User: The site of interest centres on a phenylalanine in a strand of the target, an ArnR1-like winged helix-turn-helix domain-containing protein from Parvarchaeum. The binder is a nanobody.

Target: MGFADSKKSINKLFLRDKPFLLLRTINESTQPVYATLLSKKIDCSYAYIVKLIKIMNKMDLIDFEVRDRKKIINLTQKGKKIFKILYELEH

Starting binder: QVQLAESGGGLVQPGGSLRLSCSASGGYFSVNILGWYRQAPGKQRELVASILRRDAGRTNYADSVKGRFTISRDNVEKRVYLEMNNLKPEDTAVYYCNAKTITDDYWGQGTQVTVSS

Backbone model:
């Protein structure tokens, strides 16, 4: 039973504050989002950011594109929907 | 961990055709982008073609190969192909298979393509 496989995994993931802040940071950014930017903005280790983005990519909440050999992180359509739901629940 | 293996390289005459194949195996596989790069002697490695997992496998090509090369992927067999037609001497290079996840890039060992009379 893995976090990547189910709605239960999504619920457990977002009981923590940092994963929600990650989605919010991507959603609200006006500039290209890199993993290093997320580490800086969310005030957590780069290793933790790498772990989170792998999990969220597997869940199809984020994807990436390559520009100038760098990976720019974006919300998927599903990621945008999940963010809006979570935002409403917390506010 | 993704392992990549290329095949299909060789020597062809100008105007000829080759089909490169790359198999991907090993570990959990969450590859979003598959592609082919090439490196000619004394030059930097360059993108030849790429194909996304998403959006019905949207493709991108270097200008120098558009209309002559076709990239495709088989997600069931975990393979990527490069069909090369109307080959020119300037296509001579080592061709590398590449697989990208959100955090990591994987490369094959390369296969030599030589276009010469």
């Amino acid at each position: 039973m893995g976090f990547a496989d189910s709605k239960k995994s999504i619920n457990k993931l977002f009981l923590r504050d940092k994963p929600f802040l990650l989605l919010r940071t991507i959603n609200e950014s006006t500039q290209p989002v890199y993993a290093t930017l997320l580490s800086k903005k969310i005030d957590c280790s780069y290793a933790y950011i790498v772990k989170l983005i792998k999990i969220m990519n597997k869940m199809d909440l984020i994807d990436f594109e390559v520009r100038d050999r760098k990976k720019i992180i974006n919300l998927t359509q599903k990621g945008k929907k999940i963010f809006k739901i979570l935002y409403e629940l917390e506010h | 961990q993704v392992q990549l293996a290329e095949s299909g390289g060789g020597l062809v005459q100008p105007g000829g055709s080759l089909r490169l194949s790359c198999s991907a195996s090993g570990g959990y596989f969450s590859v979003n982008i598959l592609g082919w790069y090439r490196q000619a002697p004394g030059k930097q490695r360059e993108l030849v073609a790429s194909i996304l997992r998403r959006d019905a496998g949207r493709t991108n090509y270097a200008d120098s190969v558009k209309g002559r090369f076709t990239i495709s992927r088989d997600n069931v067999e975990k393979r990527v192909y490069l069909e090369m037609n109307n080959l020119k001497p300037e296509d001579t290079a080592v061709y590398y298979c590449n697989a990208k996840t959100i955090t990591d890039d994987y490369w094959g060992q390369g296969t030599q393509v030589t276009v010469s009379s």

Numbering runs sequentially along each chain. What surrounds that phenylalanine?

Reply: Target F64 meets binder N32 and I33 from CDR1, and K100 and I102 from CDR3. Nearby are a target helix bearing V50, I53, K54, N57 and K58, an acidic stretch with D60, D63 and E65, and a strand bearing K71. Every structure and binding outcome here is computed, not measured.

User: Swaps are in the binder, and the reference is the best design so far. How does affinity compare after R54S/K100T?

Reply: Predicted affinity is lower. In the reference, R54 in CDR2 forms salt bridges with target D60 and D63, while K100 lies against target F64 and V66. The variant has no reliable pose, but the shorter replacements plausibly sacrifice both charge pairing and reach.

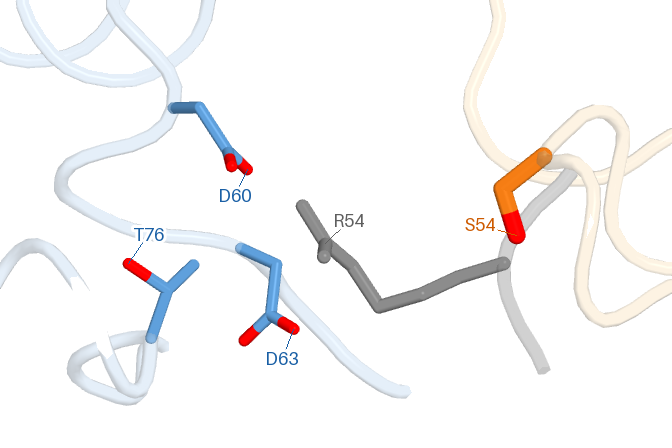
R54S overlaid on the reference pose near target D60 and D63, with the old side chain gray, the new one orange and target residues blue. These views use one predicted model apiece and draw its polar contacts as dashes; the text counts only contacts that most of the models share.

User: Where does Y28E/I102L land?

Reply: Below the reference, by prediction. Y28 in CDR1 rests against target K58, and I102 nestles among target I53, K54, N57, I62 and F64. Glutamate could pair with lysine and leucine stays hydrophobic, yet no dependable pose emerges. Shape may matter more than those similarities.

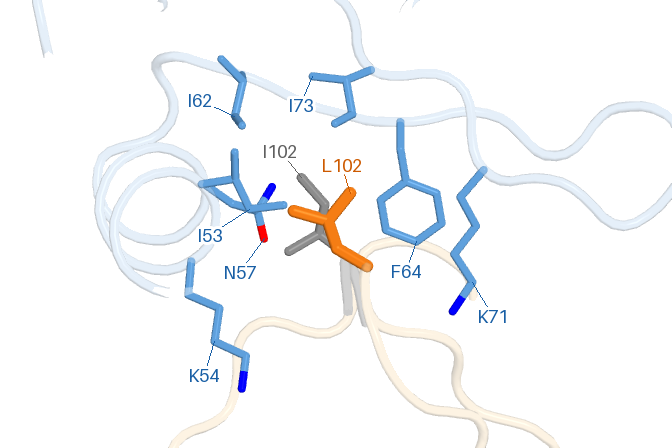
I102L among target I53, N57, I62 and F64.

User: Describe how Y28K/N32K binds.

Reply: It is modelled to bind more weakly. Its placement is uncertain, but one lysine could repel target K58, and the other puts a long, charged chain where N32 touches target F64.

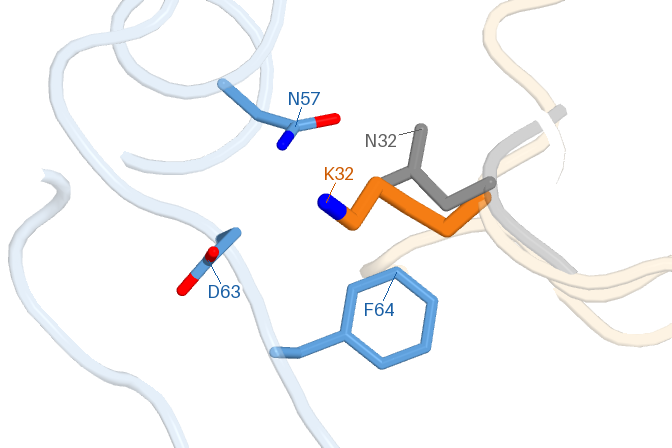
N32K overlaid on the reference pose near target N57, D63 and F64.

User: Would one anticipate R54S/I102V to bind less well?

Reply: Yes, weaker binding is expected, with no trustworthy pose. Serine again removes the charge facing target D60 and D63, and valine may underfill the hollow beside target I53 and F64. Either could be responsible.

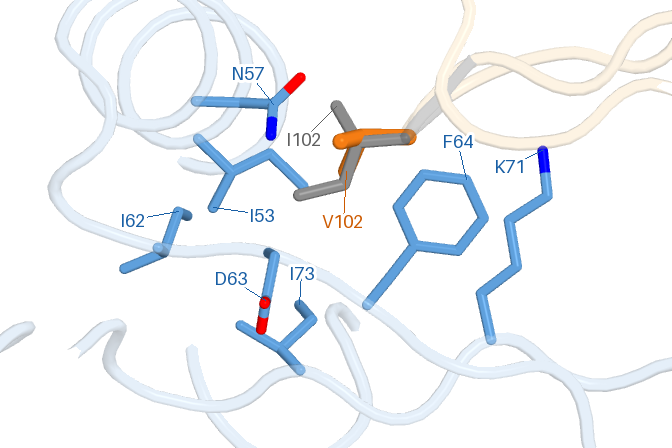
I102V overlaid on the reference pose near target I53, I62 and F64.

User: What's L52R/T103I likely to do to binding?

Reply: Enhance it, the prediction says, so this becomes the reference. L52 in CDR2 has no consistent contact, whereas R52 forms salt bridges with target D63 and E65 and hydrogen-bonds to the target's F64 backbone. In CDR3, T103 touches target I53 and K54, while I103 touches V50 and K54. Binder R58 also pairs with target E65, although binder R54 loses target D63 and I102 loses target K54. Both added charge pairing and a greasier helix contact may help.

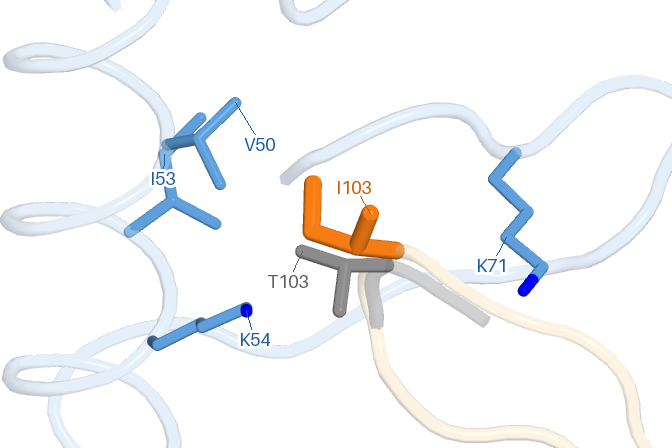
T103I beside target V50, I53 and K54.

User: Is N32R/R52Y a downgrade?

Reply: Yes, a large predicted one. Binder N32 now hydrogen-bonds to target N57 while touching F64, a space arginine may crowd. Tyrosine cannot reproduce the salt bridges of R52. The variant's own contacts remain unresolved.

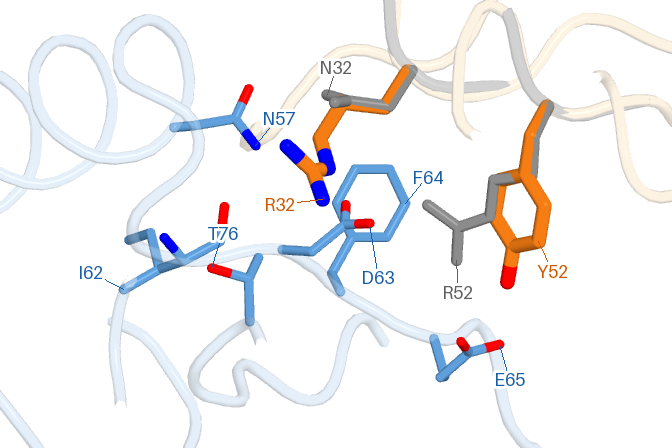
N32R/R52Y overlaid on the reference pose near target N57, D63, F64 and E65.

User: Imagine a version differing only by N32W/D104R. How does its affinity compare?

Reply: Predicted affinity is far lower, and no clear pose forms. Tryptophan may be too bulky between target N57 and F64. D104 in CDR3 makes a backbone hydrogen bond to target K71, which arginine could keep in principle, but it brings positive charge near that lysine.

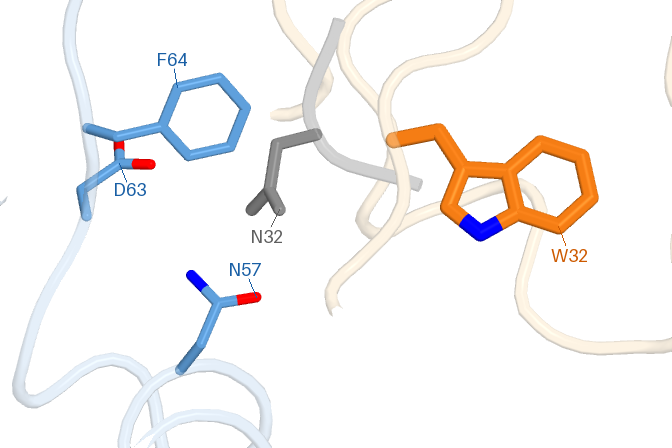
N32W overlaid on the reference pose near target N57, D63 and F64.

User: Where does R58T/I102V land?

Reply: Far below the reference in the predictions, without a settled pose. Threonine gives up the salt bridge from R58 in CDR2 to target E65. Valine trims a side chain that contacts target I53, N57, I62, F64 and I73. Both valine variants fare poorly, though each carries another swap.

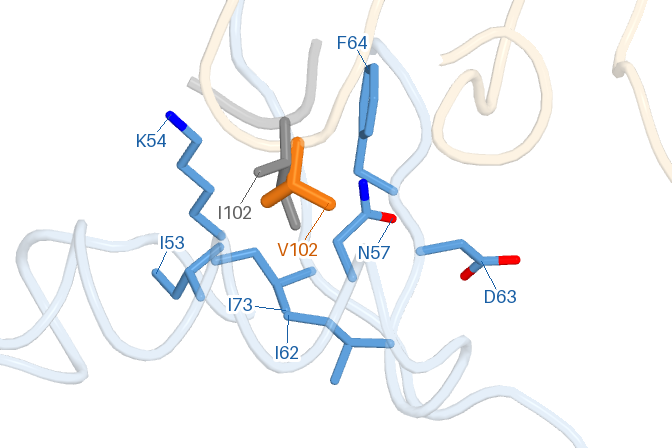
I102V among target I53, I62, F64 and I73.

User: How does F29D/G57D bind?

Reply: It is predicted to bind much more tightly and becomes the reference. Neither position 29 in CDR1 nor 57 in CDR2 makes a steady target contact, before or after. Elsewhere, binder K100 gains contact with target K71, and I103 gains a backbone hydrogen bond to it. Altered loop shape or overall charge might contribute, but the contacts do not really explain so large a gain.

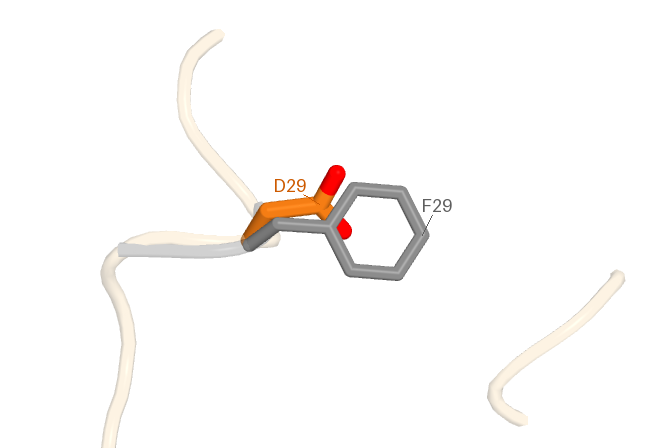
F29D, with no target residue close enough to be drawn.

User: Would one anticipate weaker binding from N32D/T101I?

Reply: Yes, much weaker binding is expected. N32 touches target F64, and aspartate would put negative charge near target D63. T101 in CDR3 makes a backbone hydrogen bond to target K71, which bulkier isoleucine might disturb indirectly. With no credible pose, both are guesses.

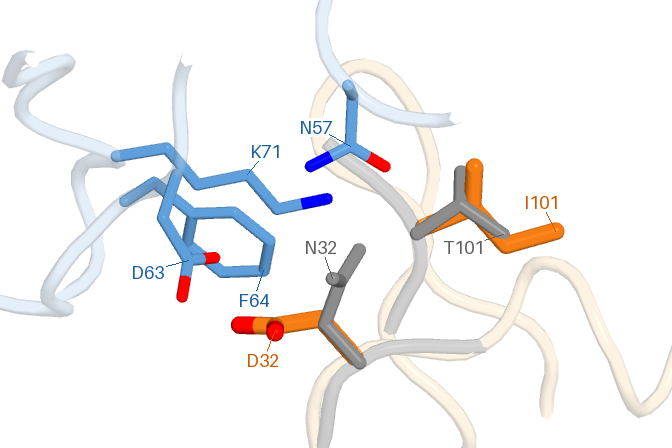
N32D/T101I overlaid on the reference pose near target N57, D63, F64 and K71.

User: What's R53T/I103M likely to do?

Reply: It is predicted to enhance binding, and both swaps carry forward. Position 53 in CDR2 has no lasting contact either way. M103 keeps the contacts of I103 with target V50, I53 and K54 and also reaches A35, suggesting that a longer, flexible hydrophobic chain suits this patch. Its backbone bond to target K71 disappears, as does the K100 contact there, while binder D29 gains a salt bridge with target K58. The credit cannot be split between the swaps.

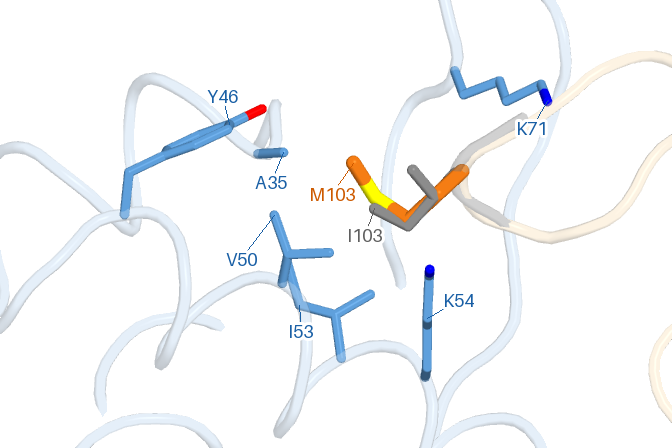
I103M beside target A35, V50, I53 and K54.

User: Should N32E/M103T be considered a downgrade?

Reply: Yes, a steep one as modelled, with the pose left uncertain. Glutamate replaces the neutral amide that bonds to target N57 and touches F64. Threonine, the starting residue at 103, probably cannot span target A35 and V50 as methionine does.

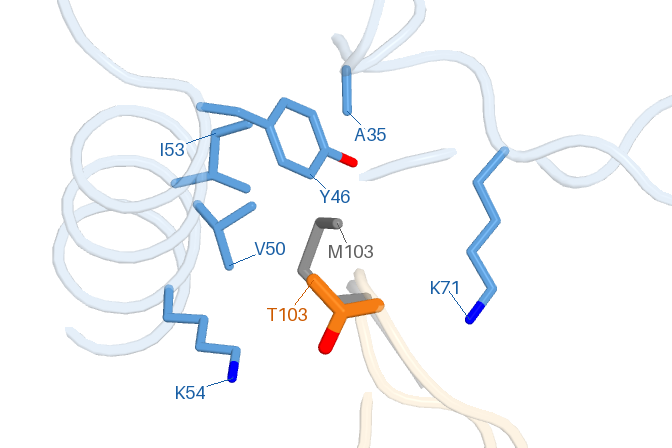
M103T overlaid on the reference pose near target A35, V50, I53 and K54.

User: How does affinity compare with R58K/T101E?

Reply: Computed affinity is lower. E101 keeps the backbone bond to target K71, but binder K58 fails to hold target E65 as arginine does. Binder R52 also loses E65, and D29 loses target K58. A new hydrogen bond from N32 to target D63 and a salt bridge from D104 to target K54 apparently do not compensate. Positive charge alone may be insufficient at binder position 58.

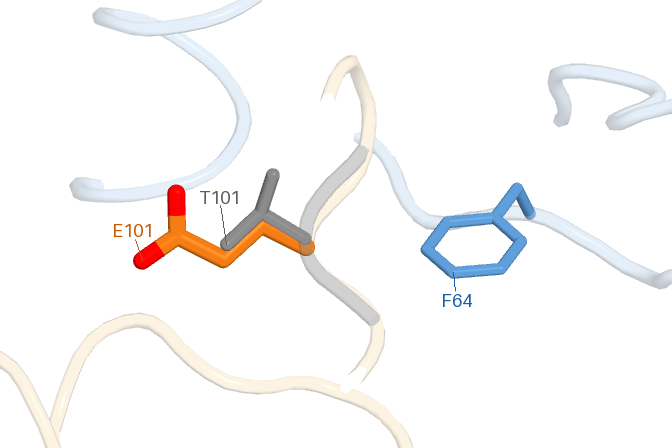
T101E beside target F64.

User: Where does N32A/M103T land?

Reply: Its predicted place is far below the reference, with no firm pose. Alanine cannot make the side-chain hydrogen bond to target N57, and threonine again shortens the reach along the target helix. M103T could account for both this drop and the one with N32E, so neither isolates position 32.

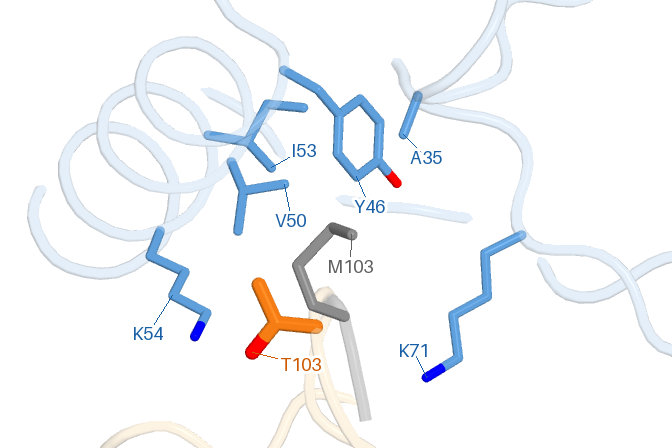
M103T overlaid on the reference pose beside target A35, Y46, V50 and I53.

User: Describe how R52K/R54Q binds.

Reply: Far more weakly, according to the prediction. Binder R52 pairs with target E65 and bonds to the F64 backbone; binder R54 pairs with target D60 and bonds to the N57 backbone. No pose is well supported for the variant, but arginine's broad guanidinium group may manage these dual roles better than lysine or neutral glutamine.

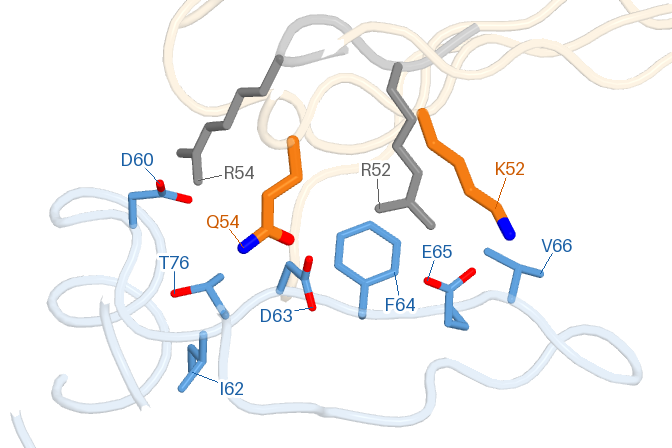
R52K/R54Q overlaid on the reference pose near target D60, D63, F64 and E65.

User: Would one anticipate D29E/T101Q to bind less well?

Reply: Yes, considerably weaker binding is predicted, and the pose is unresolved. Glutamate retains the charge with which D29 pairs with target K58, and glutamine retains the backbone through which T101 bonds to target K71. The contacts offer no clear explanation.

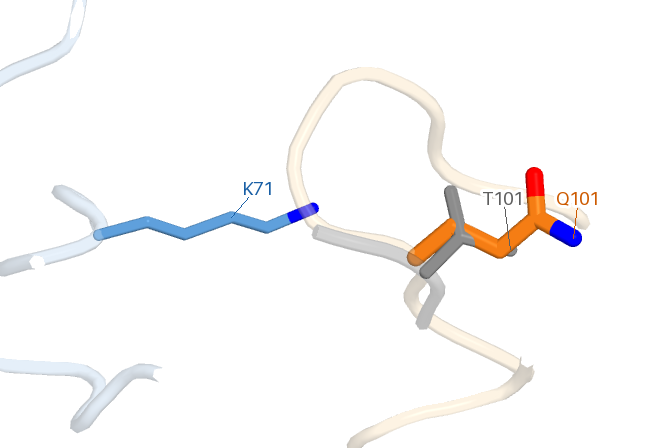
T101Q overlaid on the reference pose near target K71.

User: What's R52L/T53R likely to do to binding?

Reply: Diminish it greatly, by prediction, leaving no convincing pose. Both swaps restore starting residues. Leucine cannot make the bonds from R52 to target E65 and the F64 backbone, and an arginine next door, where T53 has no stable contact, does not appear to substitute.

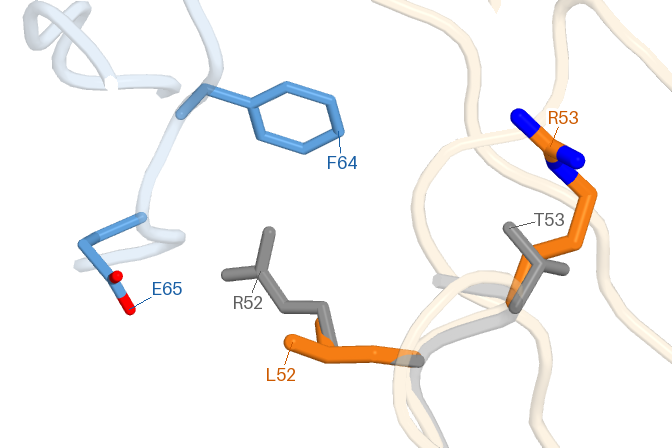
R52L/T53R overlaid on the reference pose near target F64 and E65.

User: Which design comes out best, and what does this target want?

Reply: The best carries F29D/L52R/R53T/G57D/T103M. It has a confidently modelled interface and is predicted to bind far better than the start.

Final binder: QVQLAESGGGLVQPGGSLRLSCSASGGYDSVNILGWYRQAPGKQRELVASIRTRDADRTNYADSVKGRFTISRDNVEKRVYLEMNNLKPEDTAVYYCNAKTIMDDYWGQGTQVTVSS

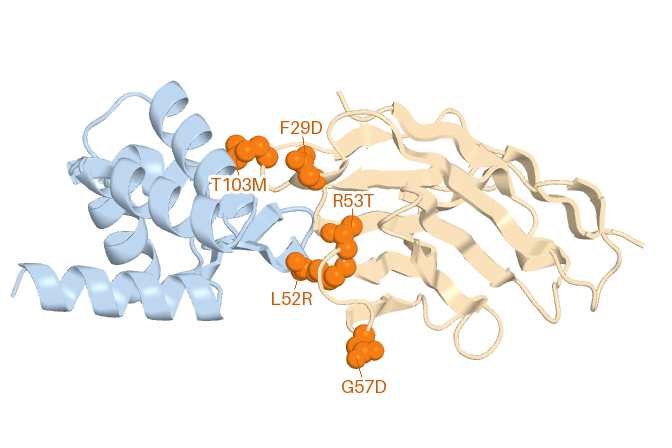
The whole final complex, with the target pale blue, the binder pale orange and side chains that differ from the start as orange spheres.

The predictions favor a hydrophobic centre with matched charges around it. Binder I33, K100 and I102 surround target F64, with isoleucine at 102 also meeting target I53 and I62. A long hydrophobic residue at binder 103 covers target A35, V50 and I53, and a compact, neutral amide at binder 32 bonds to target N57.

Arginines at binder 52, 54 and 58 suit the acidic edge at target D60 and E65. Aspartates at binder 29 and 105 answer target K58 and K71, while the backbone at binder 101 and 104 also holds K71. Binder T53 and D57 accompany predicted gains without touching the target steadily.

Since every step pairs two swaps, individual preferences remain inferences. Still, the predictions argue against replacing the contacting arginines, even with lysine, changing N32 or T101, reshaping I102, or shortening M103 to threonine.